# Antibody design against a cupin type-2 domain-containing protein from Alphaproteobacteria

Target sequence: MKAERKREPVKDASHLYEVERRAYHLERPGFRIAELQLSPTQKVPWHSHSNISDTFYVLQGTMRLFLQEPKQEVILQPGESFVAAIGRPHLVTNGGQTSLTFLIMQGVGEYDYVPLV

Starting Fv, numbered sequentially along each chain: VH: EVQLVESGGGVVQPGRSLRLSCAASGFTFSSYNMHWVRQAPGKGLEWVAVIMYRRNRKYYADSVKGRFTISRDNSKSTLYLQMNNLRAEDTAVYYCARIMPLISEDVDGFMPAMDYWGQGTLVTVSS VL: QSVLTQPPSVSAAPGQKVTISCSGSSSDFGLLDISWYQQLPGTAPKLLIYDNNKRPSGIPDRFSGSKSGTSATLGITGLQTGDEADYYCGTVSLESISVVFGGGTKLTVL

Here is the predicted structure of the unmutated complex.
């Protein structure tokens, strides 16, 4: 009865995890700026991007970012940033007890979202 | 029906090697991440490794890194585990398992859950 | 590294309800997606619950899952002698792409 879907790369990941709020500030071919707000228990699951890098910029709260290839953990406070390189697996979590708000600047290249879990 | 059948287990001395196989049927093998999980006699489950269906990306438990290699042959629908430099603590039943697919009528998401498991194959490492 | 802790055993009579807990560190547990597996004697594990509280097709609704704070719970109502098994919780680690299982809970149906 229920349809099964393969775990393939997607062009729109907005339905693959919950957030408190999502906004798009800029969208052009090959580049976008999104804003996400995560509760203390929400996350962006382990994933990679085939063609673009993610630049995270924290606006409010604390980001706890986990990466692989190589393994790394990064803590970002408001005003701090970090670049997850093209193809690098990462997991975005809220490292605090209040909402985490941050920008993701994504590009330059064709966006996809490659689930790893 | 989905089936996973492990083989290649046996008794080996420490320091030796074994290669396990897992024959898959009843689903499109090339589109699924595949796992190995082991269970020592009388003990709990221990995850060993995963191989992604894409780019042959692989991850290992720390206890087996550098000694075990997971691989797959999509043309034969077969998952492998090459186990080198075996130790007594590697004695276990080894299961292969498939990651659960996304269910279109449920909330979409990434589930680390393993919905089908093989019957297991026993590896005994003893001197 | 993540650790999932389960009681070693629980027991209850046929027809009764039992719960099995799975707990972790308070700072990270709320971020974890918990699955539950049943392992009948001499058999491979079988998925019962995924994504904290969802049942795959074919699992009866007397099996339920929940998660709060620093723990997750598998609930089993209308216990049957065939439910006697080992039960494991599992999750993906936050620190790396890896899977962690709890130590397992032996359910005895008296």

The structures and binding effects described here, however plausible, were computed rather than measured.

## CDR-H3 and the light-chain loops

The first trial combined heavy D108Y and light L94W. Heavy Asp108 had grazed target His15 and Leu16, while light Leu94 lay against target Phe66 and Leu91. The pair was predicted to be strongly deleterious and was dropped. No reliable pose emerged, so contacts could not explain the result.

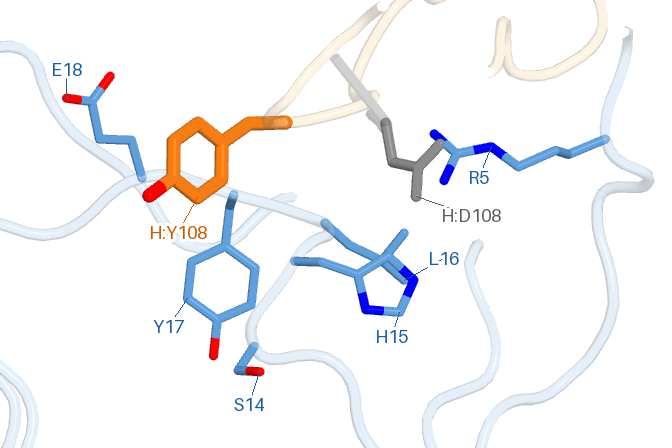
Heavy D108Y near target His15 and Leu16, with the old side chain gray, the new one orange and the target blue. Each close-up shows one of several predicted models, with close polar atoms joined by dashes; the description keeps to bonds found in a majority of the models.

Light L31H/V92S/S96D came next. Leu31 had contacted target Thr41 and Thr93 and bonded to Lys43 through its own backbone. Val92 touched target Val117, and Ser96 brushed target Trp46 and Gln68. The modelled interaction got weaker, and the parent, the best design so far, stayed. His31 added hydrogen bonds to the backbone of target Pro40 and Asn94, and Asp96 paired with target Lys71, but Ser92 made no lasting contact. The polar gains may not have repaid the lost nonpolar packing.

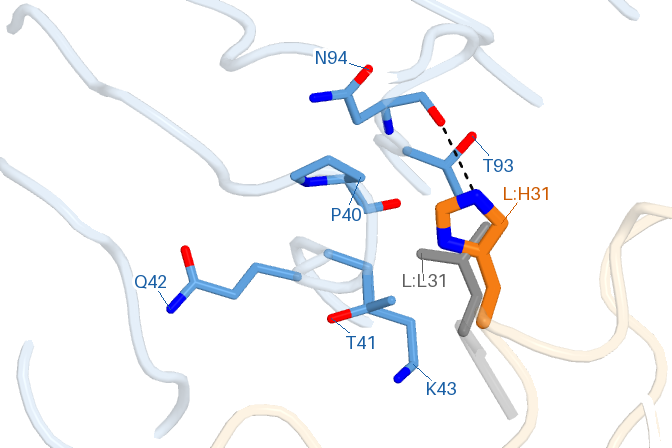
Light L31H beside target Pro40, Thr41, Lys43, Thr93 and Asn94.

## CDR-H1 and CDR-L3

Heavy S31D/V107G was tried with light V92Q. Heavy Ser31 had rested on target Lys6, heavy Val107 had no stable partner, and light Val92 touched target Val117. This set was expected to enhance affinity and became the parent. Asp31 packed against target Arg7 and bonded to its backbone, while Gly107 skimmed target His15. Gln92 kept Val117, reached target Trp46 and bonded to the backbone of target Leu116. An acid beside a basic segment and a longer reach from CDR-L3 could both have helped.

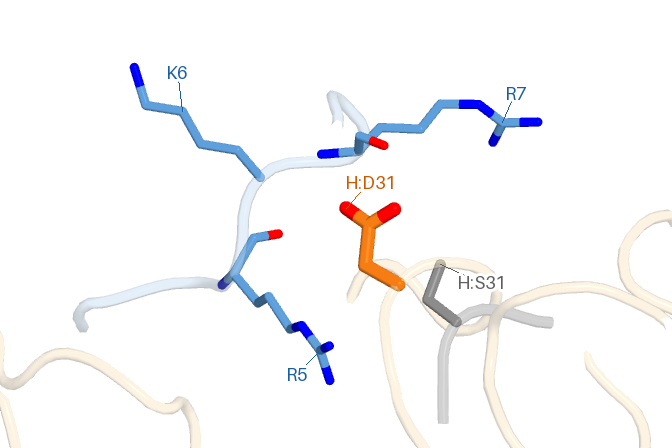
Heavy S31D beside target Arg5, Lys6 and Arg7.

The next trial paired heavy T28I with light L94Y. The backbone of heavy Thr28 had bonded to target Glu4, and light Leu94 sat on target Phe66 and Leu91. Predicted affinity fell sharply, and neither mutation was kept. Ile28 lost touch with the target. Tyr94 retained both partners, but neighbouring light Ser93 lost its backbone bond to target Trp46, suggesting that the ring displaced the loop.

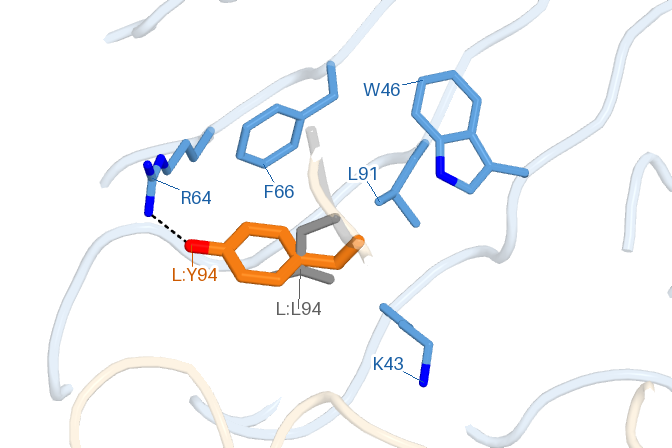
Light L94Y among target Trp46, Phe66 and Leu91.

## CDR-H2, CDR-H3 and CDR-L3

Heavy R57S was combined with light S96I. Heavy Arg57 had formed a salt bridge with target Glu69, bonded to Ser48 and the Gly87 backbone, and packed on Pro89. Light Ser96 lay at the fringe of target Trp46 and Gln68. The change was predicted to be deleterious and was set aside. Ile96 gained packing on target Gln68 and Lys71, but Ser57 managed only a hydrogen bond to Glu69. Losing arginine's charge and reach was the likelier cost.

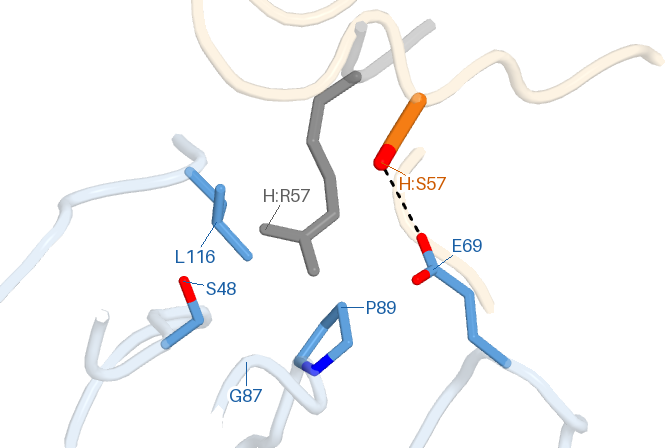
Heavy R57S near target Ser48, Glu69, Gly87 and Pro89.

Heavy S104Q/M111G altered two CDR-H3 residues. In the parent, Ser104 only just reached target Ala3, and Met111 leaned on target Pro45. The modelled interaction got stronger, so both were carried forward. Gln104 packed against target Ala3 and Arg5 and made a backbone-to-backbone bond with Ala3, while the Gly111 backbone bonded to target Arg7. Heavy Asp31 also gained a salt bridge to target Lys6. The starting design had shown both backbone bonds too, so the mutations may have steadied an existing fit.

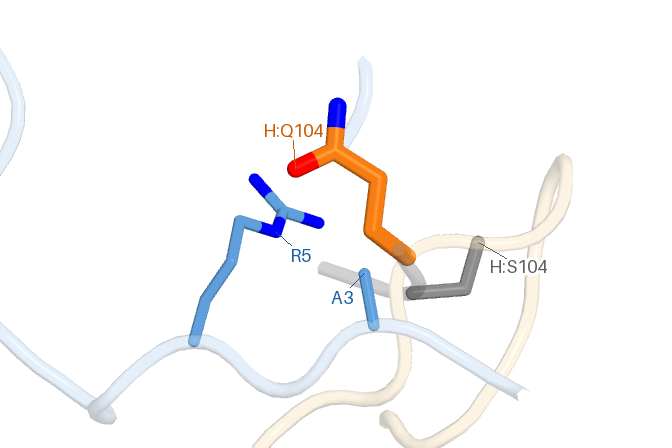
Heavy S104Q alongside target Ala3 and Arg5.

Heavy G109W was then joined with light L94F. Heavy Gly109 had been in marginal contact with target Arg7, and light Leu94 still covered target Phe66 and Leu91. Together they were expected to reduce affinity greatly, and the parent stood. Phe94 added target Thr93 to its partners, but Trp109 found none. Heavy Met52 came off target Leu116 and heavy Leu102 lost its packing on target Arg5, so either ring may have disturbed the wider fit.

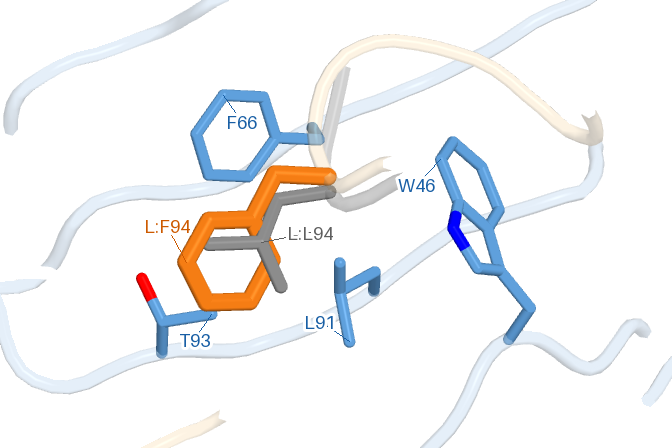
Light L94F with target Trp46, Phe66, Leu91 and Thr93.

## CDR-H1, CDR-H2 and CDR-L1

In heavy D31I/Y32N, Asp31 had been salt-bridged to target Lys6, whereas Tyr32 had no consistent contact. Modelled binding weakened, and the pair was discarded. Ile31 still touched Lys6 but could not complement its charge, and Asn32 made no steady contact. Heavy Pro101 and Leu102 also let go of target Glu4 and Arg5, consistent with a looser hold on the N-terminal segment.

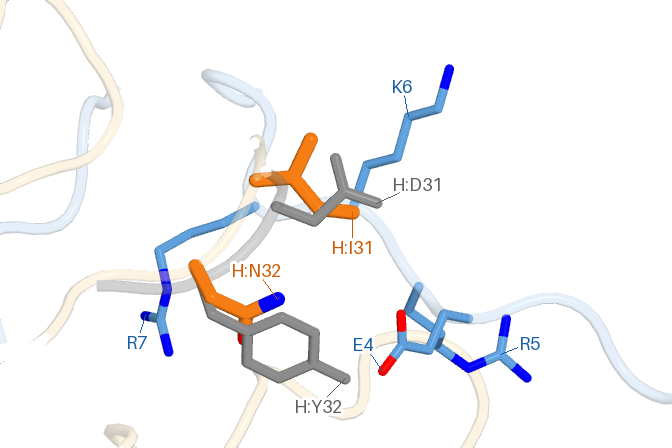
Heavy D31I/Y32N beside target Glu4, Arg5, Lys6 and Arg7.

Heavy M52F was tested with light G30R. Heavy Met52 had packed against target Leu116, and light Gly30 had hardly reached target Thr41. The combination was predicted to be beneficial and became the parent. Phe52 stayed on Leu116. Arg30 lay across target Pro40 and Thr41 and bonded to the backbone of Pro40, Asn94 and Gly96. Its guanidinium group, well suited to exposed carbonyls, offered the more visible explanation, though neither mutation was tested alone.

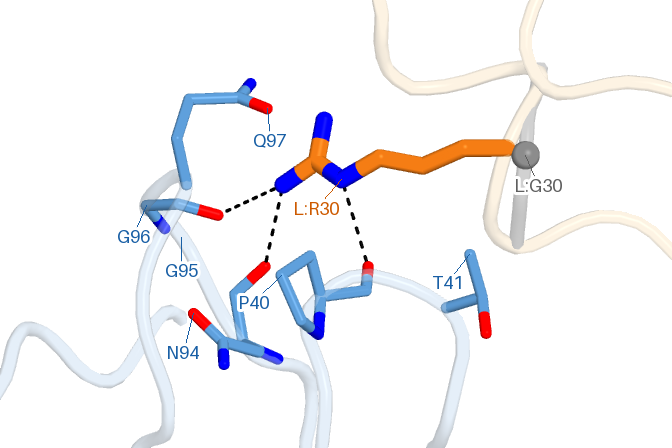
Light G30R among target Pro40, Thr41, Asn94 and Gly96.

Heavy F52R and light L31G followed. Heavy Phe52 had covered target Leu116, and light Leu31 had contacted target Thr41, Thr93 and Lys43. A large loss of affinity was predicted, leaving the parent in place. The complex could not be modelled with confidence, so any cost from placing a charge beside Leu116 or removing the leucine side chain remained conjecture.

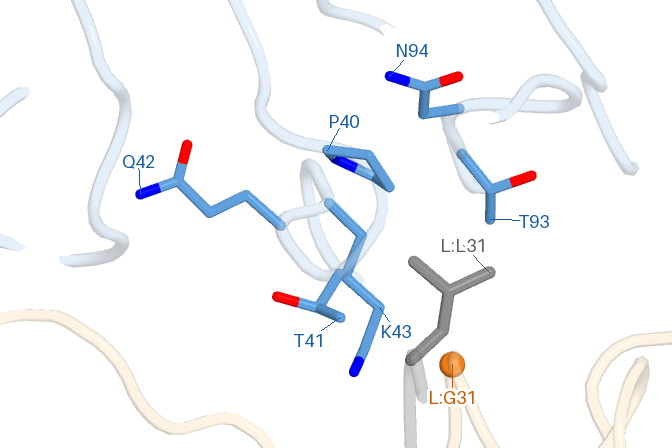
Light L31G near target Thr41, Lys43 and Thr93.

## Around the target's two termini and Trp46

Heavy P112M was paired with light I97W. Heavy Pro112 had touched target Val117, and light Ile97 had nestled among target Trp46, Gln68 and Leu116. The modelled interaction got much weaker, and both were rejected. Met112 kept Val117, and Trp97 added target Pro89 to its contacts. However, light Gln92 lost its packing on Trp46 and heavy Tyr59 lost its packing on Gln68, perhaps because the tryptophan crowded them.

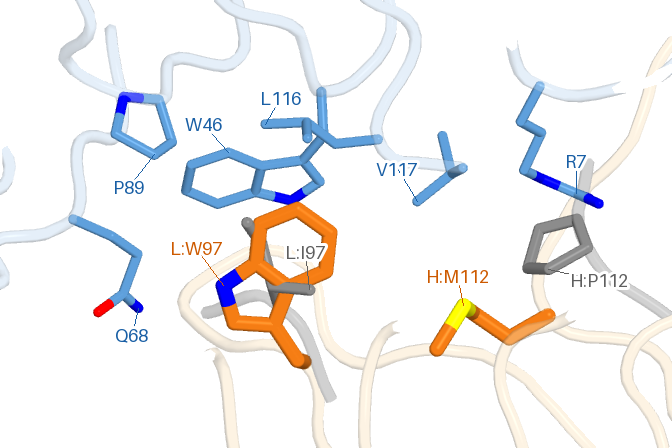
Light I97W and heavy P112M with target Trp46, Gln68, Pro89, Leu116 and Val117.

Heavy F52V/D108T replaced Phe52, on target Leu116, and Asp108, which by then had no regular partner. This was expected to reduce affinity and was not adopted. Val52 still met Leu116 and Thr108 grazed target His15, but the pose shifted. Heavy Asp31 lost its salt bridge to target Lys6, and heavy Tyr53 its bond to the target Arg7 backbone. The smaller valine may have let the antibody settle differently.

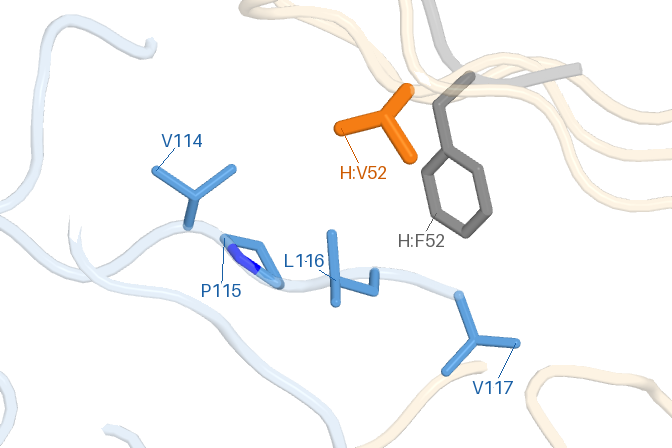
Heavy F52V beside target Val114, Pro115, Leu116 and Val117.

Heavy D31N/Y59L/D106G changed a residue in each heavy-chain CDR. Asp31 and Asp106 had formed salt bridges with target Lys6 and Lys2, respectively, while Tyr59 packed on target Gln68 and bonded to Glu69. The trio was predicted to be highly deleterious, and the parent was retained. Asn31 touched target Lys6 and Arg7 without a salt bridge, and Leu59 and Gly106 made no lasting contacts. The loss of charge pairing and of the tyrosine's bond probably added up.

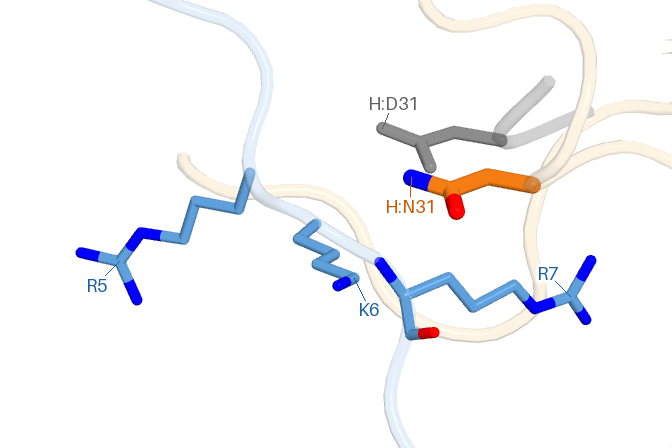
Heavy D31N next to target Arg5, Lys6 and Arg7.

Another trial combined heavy F52Y with light I97V. Both old residues had contacted target Leu116, with light Ile97 also touching target Trp46 and Gln68. Computed affinity dropped steeply, and neither was kept. Tyr52 held Leu116 and added a bond to its backbone, but Val97 retained only Trp46, and heavy Asp31 lost its salt bridge to target Lys6. Valine may have underfilled a site that tryptophan overfilled, though the tyrosine could also have contributed.

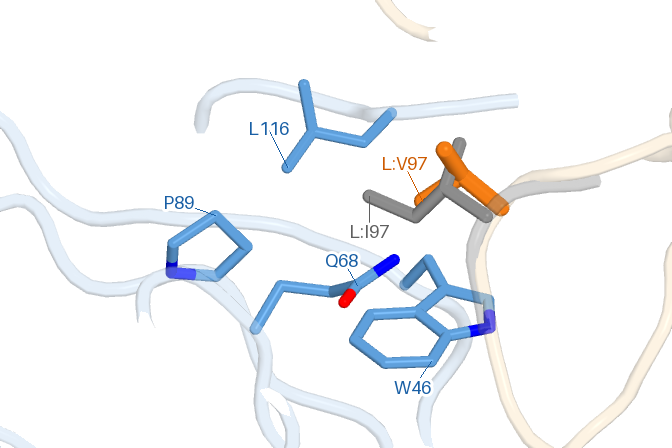
Light I97V with target Trp46, Gln68, Pro89 and Leu116.

Light L94W/S96I revisited Leu94, on target Phe66 and Leu91, and Ser96, at the edge of target Trp46 and Gln68. The modelled interaction became far weaker, so the parent remained. Trp94 kept its partners and reached target Thr93, while Ile96 stayed peripheral. Light Gln92 and Ser93 lost their bonds to target Leu116 and Trp46, again suggesting that a ring at position 94 fitted poorly.

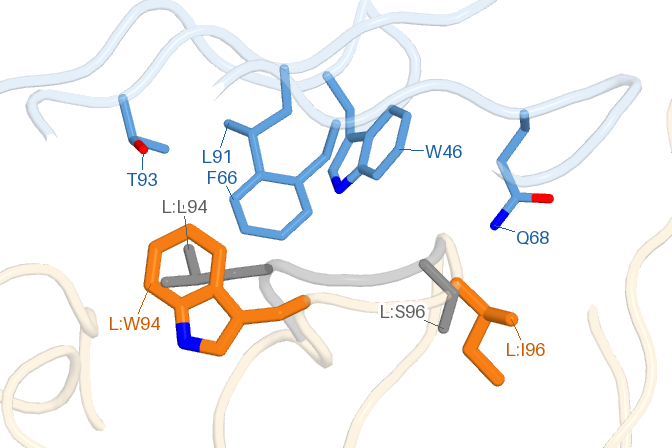
Light L94W/S96I near target Trp46, Phe66, Gln68, Leu91 and Thr93.

## What the target wants from a binder

The best design carried heavy S31D/M52F/S104Q/V107G/M111G and light G30R/V92Q. It had a confidently modelled interface and was predicted to bind far more strongly than the starting Fv.

Final sequence: VH: EVQLVESGGGVVQPGRSLRLSCAASGFTFSDYNMHWVRQAPGKGLEWVAVIFYRRNRKYYADSVKGRFTISRDNSKSTLYLQMNNLRAEDTAVYYCARIMPLIQEDGDGFGPAMDYWGQGTLVTVSS VL: QSVLTQPPSVSAAPGQKVTISCSGSSSDFRLLDISWYQQLPGTAPKLLIYDNNKRPSGIPDRFSGSKSGTSATLGITGLQTGDEADYYCGTQSLESISVVFGGGTKLTVL

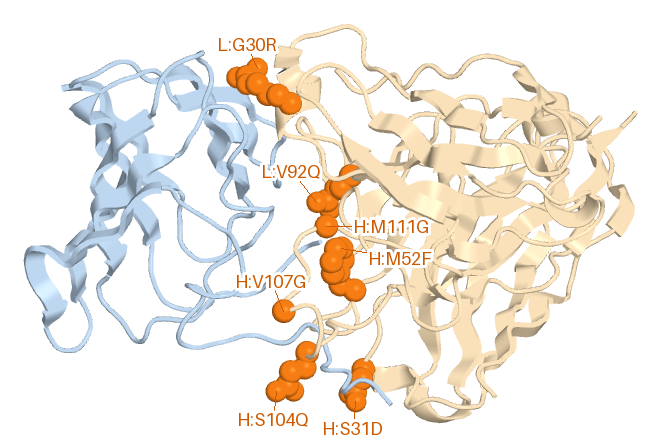
The final complex, with the target pale blue, the binder pale orange and side chains that differ from the start as orange spheres.

Along the target's basic N-terminal segment, the predictions favored acids at heavy 31 and 106, facing Lys6 and Lys2. They also favored CDR-H3 backbone bonds to target Ala3, Arg5 and Arg7, with glutamine at heavy 104 and glycine at heavy 111. Around target Glu69, the preferred partners were heavy Arg57 and Tyr59. The target loops at Pro40 and Asn94 suited light Arg30, with light Leu31 packed alongside.

The nonpolar patches appeared sensitive to size. The favored residues were heavy Phe52 on target Leu116, light Ile97 between target Trp46 and Leu116, light Gln92 spanning target Trp46 and Val117, and light Leu94 on target Phe66 and Leu91.

The predictions argued against aromatics at light 94, tryptophan or valine at light 97, arginine, valine or tyrosine at heavy 52, and removing the charges at heavy 31, 57 and 106. Every mutation was tested alongside others, so these preferences are inferences. The most consistent was at light 94, where every design carrying a ring was predicted to lose heavily, even when it touched more of the target at that position.